The target was a bacterial DUF306 domain-containing protein: MRQSLSLMAVALFSAPFCIAAEERTVCGINLLFTHDEYGPAAEYHLTTQFTNRTGRAISGISALFFDANGSLIGNAELNCEFGRPPLHPGSTGQCSALLQTIDGKMMEKFGTTMWTDIVNIQLQRLNSITSCNIEGYRYTLDQ

The starting binder was a 70-residue minibinder: MQEFEPLSDEENPVVAEELARELARRGLRLAKPEGLWALKQGNTYDVTVVAIDEDGRAKPVIVEVTVPRQ

The site on the target had two parts. A strand from Leu98 to Ile102 offered backbone hydrogen bonds to the binder's N-terminal loop. Beyond the target's Asp103, a helical surface faced the binder's three strands, presenting the nonpolar Met106, Phe110, Met114, Ile118 and Ile121 among the polar Lys105, Lys109, Asp117, Gln122 and Arg125. Nothing here was measured; structures and binding effects alike were computational predictions.

The first mutant had arginine in place of Ile62, a residue on the binder's third strand that lay against the target's Ile121, Gln122 and Arg125. The takeaway was that predicted binding deteriorated. No reliable pose emerged, but a positive charge beside Arg125 may have been repelled.

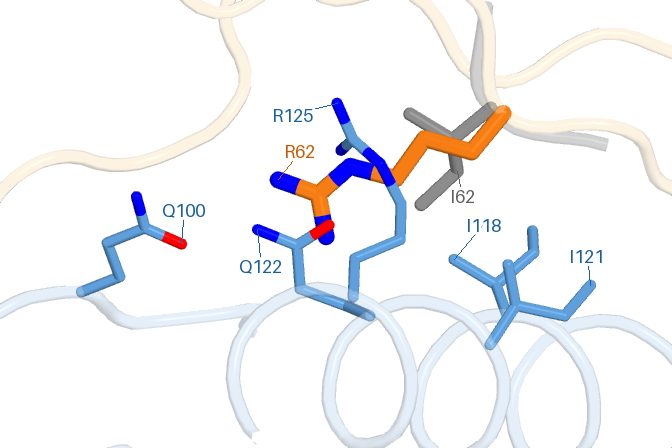
Arginine in place of Ile62, overlaid on the earlier pose near target Ile121, Gln122 and Arg125, with the old side chain gray, the new one orange and target residues blue. Only one of the repeated predictions is pictured each time, with dashes for its possible hydrogen bonds; some don't hold up in repeat predictions, and the text doesn't count them.

Tyrosine in place of Ile62 replaced the same side chain of the starting design. This swap was expected to lower affinity. The complex could not be modelled with confidence; perhaps the ring was too bulky for the space isoleucine filled.

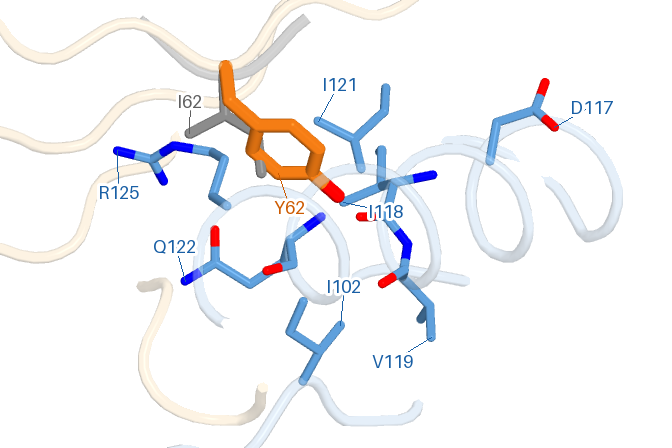
Tyrosine in place of Ile62, overlaid on the earlier pose near target Ile118, Ile121, Gln122 and Arg125.

Glutamate in place of Ala58 changed a third-strand residue that had no steady contact with the target. So edited, the binder was predicted to bind more strongly, and it became the best design so far. Glu58 only grazed the target's Met114, too little to explain the gain.

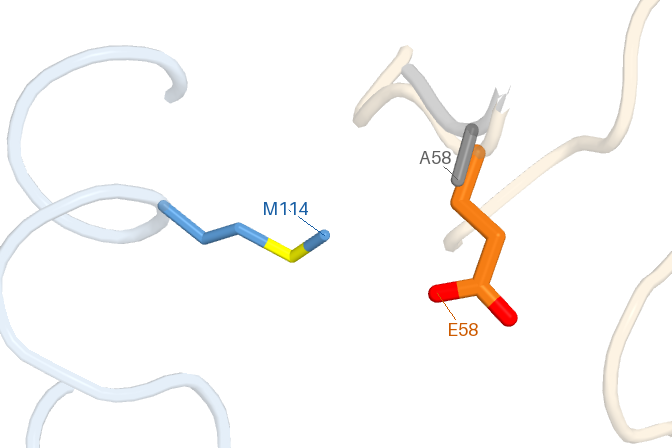
Glutamate in place of Ala58, beside target Met114.

The next mutant combined aspartate in place of Glu3, glutamate in place of Asp46 and tryptophan in place of Val50. Glu3 had sat near the like charge of target Asp103, Asp46 had formed a salt bridge with target Arg125, and Val50 had touched target Phe110 and Met114. Modelled engagement of the target waned sharply. There was no dependable pose, and although crowding by tryptophan was plausible, no single swap could be blamed.

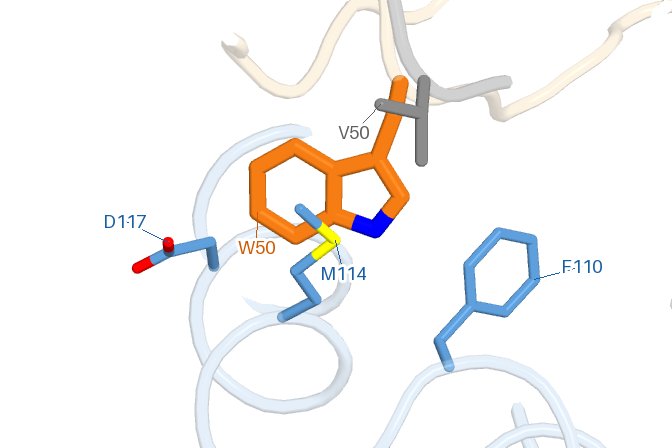
Tryptophan in place of Val50, overlaid on the earlier pose near target Phe110, Met114 and Asp117.

Tyrosine in place of Asp46 changed only the second-strand partner of the target's Arg125. Computed affinity declined steeply from that of the best design so far. The pose was uncertain, but a neutral ring cannot form a salt bridge, which probably accounted for some of the loss.

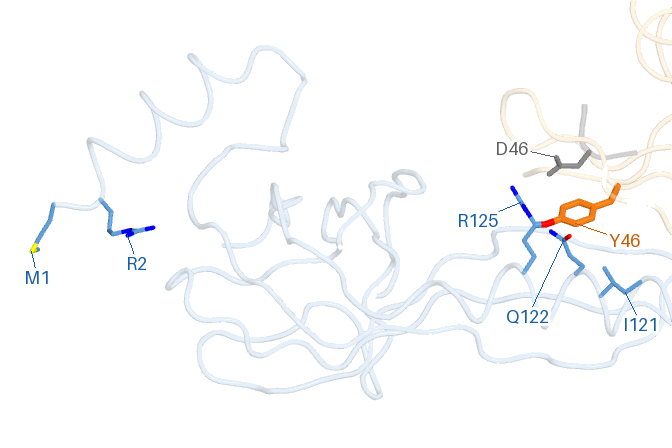
Tyrosine in place of Asp46, with target Ile121, Gln122 and Arg125.

Lysine in place of Phe4 altered the binder's N-terminal loop, where the ring had nestled against the target's Ile102, Met106 and Gln122. The prediction was a large regression from the best design so far. The binder could not be placed reliably, possibly because a charged amine was costly to bury in this largely nonpolar spot.

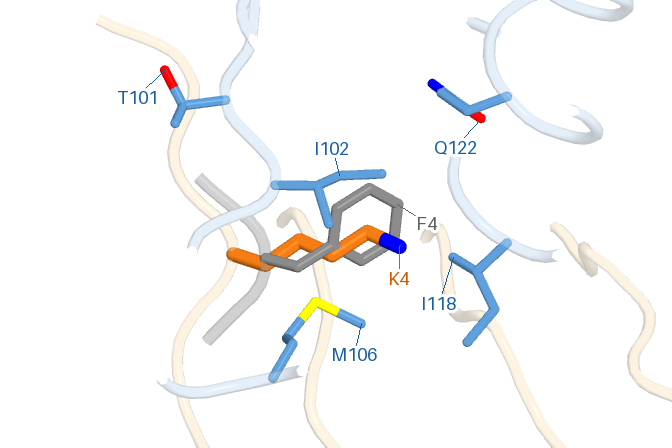
Lysine in place of Phe4, overlaid on the earlier pose near target Ile102, Met106 and Gln122.

Threonine in place of Glu3 replaced the acidic side chain near the target's Asp103. Here predicted binding improved, and the swap was kept alongside Glu58. Thr3 rested against the target's Thr101 and hydrogen-bonded to its backbone. Relief of charge repulsion and the new contact may both have helped.

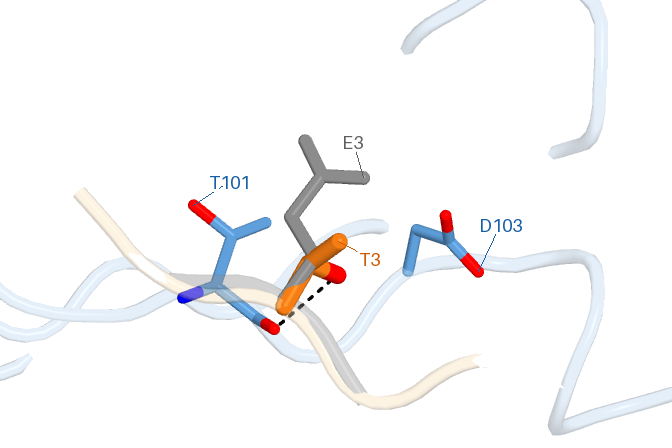
Threonine in place of Glu3, with target Thr101 and Asp103.

Valine in place of Glu58 revisited the residue that brushed the target's Met114. This swap was expected to lower affinity greatly, and it yielded no trustworthy pose. So light a contact did not explain so large an effect, though glutamate had now outranked both alanine and valine here.

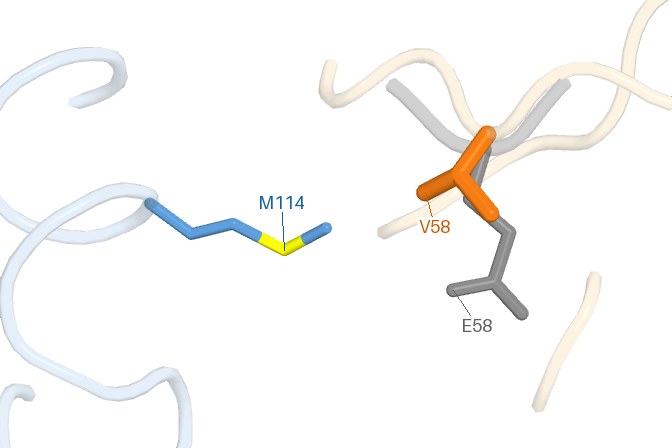
Valine in place of Glu58, overlaid on the earlier pose near target Met114.

Valine in place of Ile62 shortened the side chain that met the target's Ile121, Gln122 and Arg125. With this swap, the binder was predicted to bind less strongly. Val62 still reached Ile121 and Arg125 but not Gln122, and the binder's Thr3 lost its hold on target Thr101. Together with the arginine and tyrosine results, this suggested a space suited to isoleucine's size and shape.

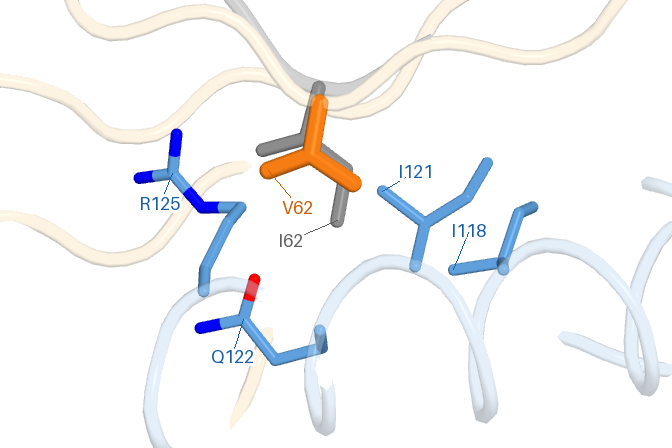
Valine in place of Ile62, with target Ile118, Ile121, Gln122 and Arg125.

Tyrosine in place of Phe4 added a hydroxyl to the ring lying against the target's Ile102, Met106 and Gln122. Computed engagement fell far below that of the best design so far. Yet Tyr4 kept those neighbours and gained a hydrogen bond to Gln122, so the contacts did not explain the result. One possibility was that stripping water from the hydroxyl cost more than the bond repaid.

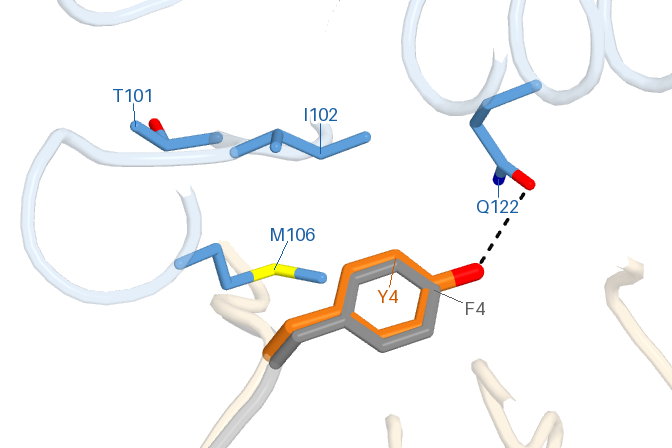
Tyrosine in place of Phe4, with target Ile102, Met106 and Gln122.

Leucine in place of Trp37 changed the binder's first strand, where the indole had covered the target's Lys105, Met106 and Lys109. For this mutant, predicted affinity declined heavily. No convincing pose was found. A flat aromatic face may have suited the methionine and the lysines' hydrocarbon stems better than a smaller, branched group did.

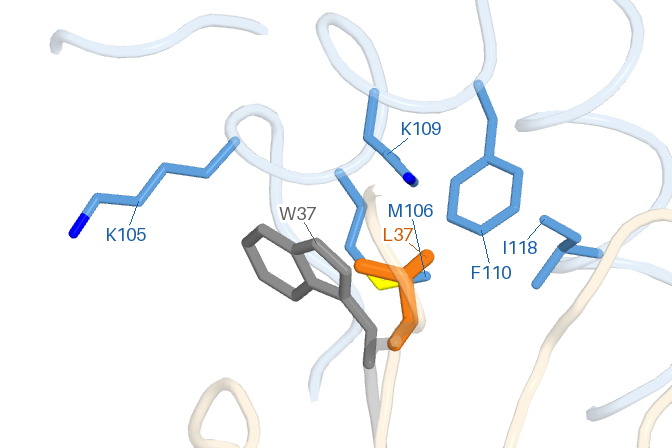
Leucine in place of Trp37, overlaid on the earlier pose near target Lys105, Met106, Lys109 and Phe110.

Alanine in place of Thr48 trimmed a second-strand residue that touched the target's Met106, Phe110 and Ile118. The computed result was an improvement on the best design so far, and the swap was carried forward. Ala48 kept Phe110 and Ile118 as neighbours, while the binder's Ile62 reached target Ile118 and its Thr3 gained a hydrogen bond to target Thr101. Removing a hydroxyl and some bulk from this greasy patch probably let the surfaces settle together.

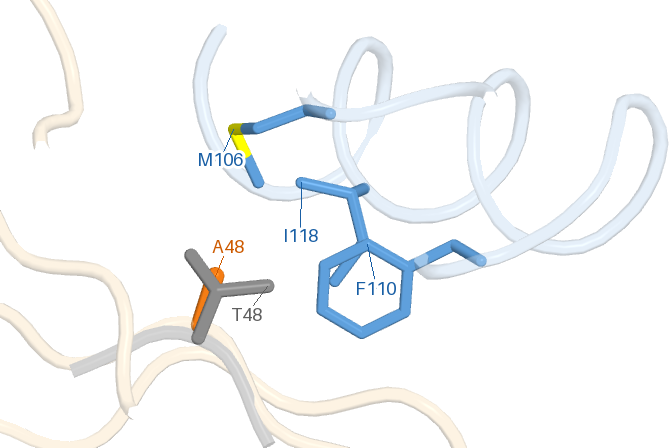
Alanine in place of Thr48, with target Met106, Phe110 and Ile118.

Glutamate in place of Ala48 then changed that same contact with the target's Phe110 and Ile118. The takeaway was that modelled binding deteriorated badly. The pose was unreliable, but a larger, charged group in a tight nonpolar patch would be costly, consistent with alanine's advantage over threonine.

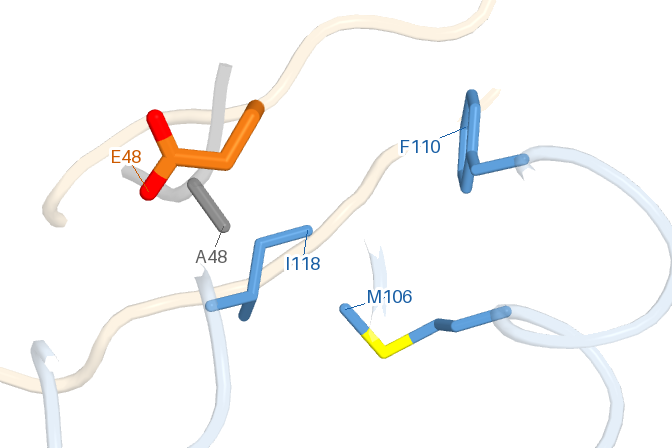
Glutamate in place of Ala48, with target Met106, Phe110 and Ile118.

Alanine in place of Val49 altered the adjacent binder residue, which only skimmed the target's Phe110. This swap was expected to raise affinity, and it joined the best design so far. Ala49 touched Phe110 just as lightly, and the binder's Trp37 lost contact with target Lys109. The contacts offered no clear reason for the gain.

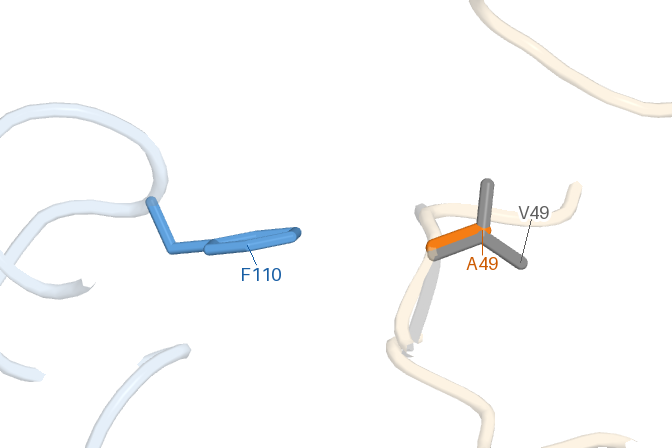
Alanine in place of Val49, beside target Phe110.

Valine in place of Phe4 returned to the ring against the target's Ile102, Met106 and Gln122; by now this residue also shared a backbone hydrogen bond with target Thr101. So edited, the binder was predicted to bind far less strongly, and its placement was uncertain. Valine was probably too short to fill the space. With lysine and tyrosine also disfavored, the position seemed to need both bulk and a wholly nonpolar side chain.

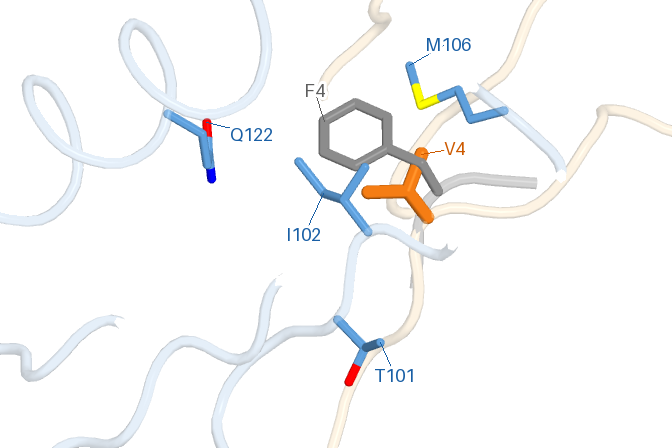
Valine in place of Phe4, with target Thr101, Ile102, Met106 and Gln122.

Another mutant combined arginine in place of Gln2, phenylalanine in place of Trp37 and proline in place of Val50. Gln2 had paired its backbone with target Leu99 and Thr101 and hydrogen-bonded to target Gln100. Trp37 had lain on target Lys105 and Met106, and Val50 on target Phe110 and Met114. Predicted engagement intensified, and all three swaps were kept.

Arg2 preserved the backbone pairing without the bond to Gln100, and Pro50 kept valine's partners. Phe37 reached the target's Lys109 and Phe110 as well as Lys105 and Met106. Elsewhere in the binder, Glu5 formed a salt bridge with target Lys105 and Ala48 met target Met106, although Thr3 lost a hydrogen bond to target Thr101. A closer overall fit was a plausible reason, but the credit could not be divided among the swaps.

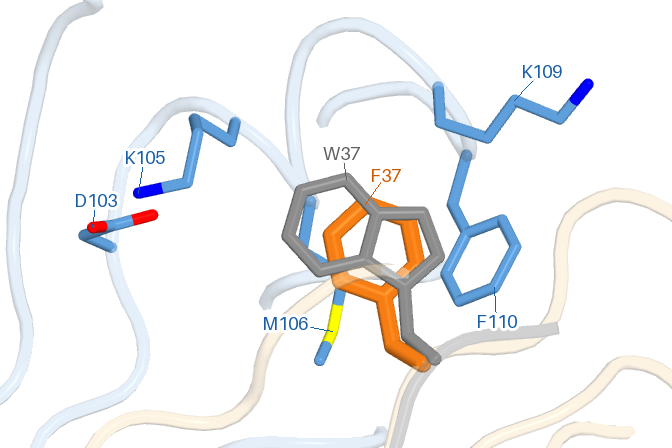
Phenylalanine in place of Trp37, with target Lys105, Met106, Lys109 and Phe110.

Next came alanine in place of Glu5, tyrosine in place of Phe37 and alanine in place of Pro60. Glu5 had paired with target Lys105, and Phe37 had touched target Lys105, Met106, Lys109 and Phe110. Pro60, on the third strand, had sat against target Met114, Asp117, Ile118 and Ile121. For this mutant, computed affinity declined.

The salt bridge vanished, Tyr37 kept only Met106 and Lys109, and Ala60 kept only Met114 and Asp117. The binder's Ala48 left target Met106, and its Thr3 traded packing against target Thr101 for a hydrogen bond. The thinner interface probably explained the decline, though each swap's share was unknown.

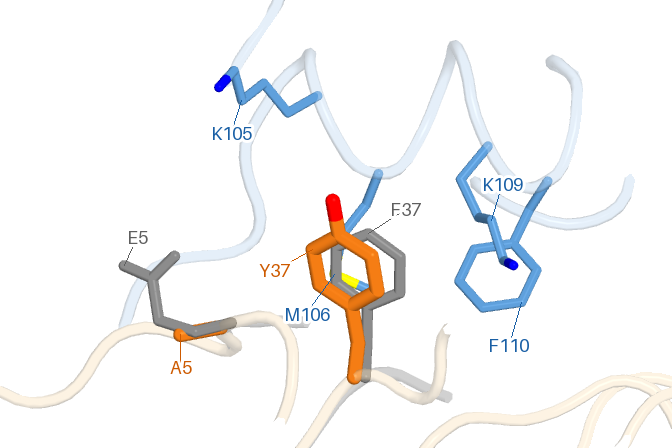
Tyrosine in place of Phe37 and alanine in place of Glu5, with target Lys105, Met106, Lys109 and Phe110.

Valine in place of Pro60 changed just the residue against the target's Met114, Asp117, Ile118 and Ile121. The prediction was a regression from the best design so far. Val60 retained only Asp117 and Ile118, and the binder's Phe37, Ala48 and Pro50 lost target Phe110, Met106 and Met114, respectively. Proline's compact ring may have helped seat the whole sheet against the helical surface.

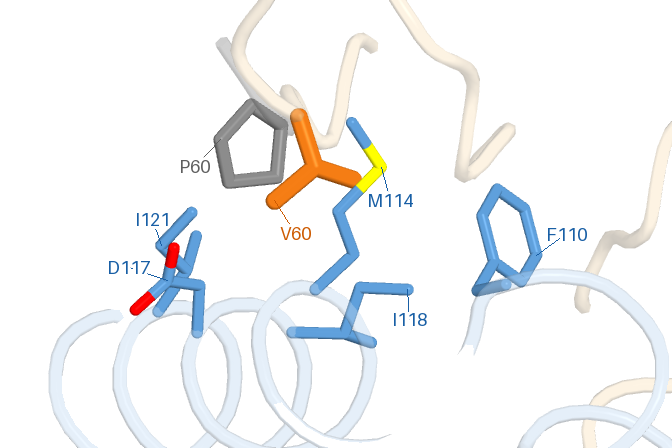
Valine in place of Pro60, with target Met114, Asp117, Ile118 and Ile121.

The best design overall carried Arg2, Thr3, Phe37, Ala48, Ala49, Pro50 and Glu58, and was predicted to bind far better than the starting design. Its sequence was: MRTFEPLSDEENPVVAEELARELARRGLRLAKPEGLFALKQGNTYDVAAPAIDEDGREKPVIVEVTVPRQ

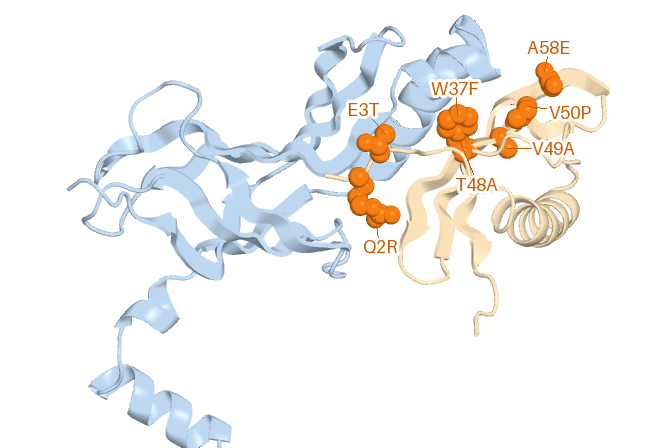
The whole final complex, with the target pale blue, the binder pale orange and side chains that differ from the start as orange spheres.

Along the target's strand, the predictions favored a binder loop that paired its backbone with target Leu99 and Thr101 through positions 2 and 4. They preferred a small, neutral threonine at binder position 3 to a glutamate near target Asp103. At position 4 they strongly favored phenylalanine over charged, smaller or hydroxyl-bearing replacements.

Against the helical surface, the favored binder had an aromatic ring at 37, a small nonpolar residue at 48, proline at 60 and isoleucine at 62. Phenylalanine at 37, proline at 50 and arginine at 2 were supported only as a set. The binder's Asp46 and Glu5 supplied acidic partners for target Arg125 and Lys105, though Glu5 was never changed alone. Glutamate at 58 and alanine at 49 were also preferred, for reasons the contacts left open.

The predictions argued against putting charge into the nonpolar contacts at binder positions 4, 48 and 62, changing the size of the side chain at 62, or giving up the ring at 37 or the acids at 46 and 58. Overall, they favored a closely fitted nonpolar centre, flanked by backbone pairing and complementary charges.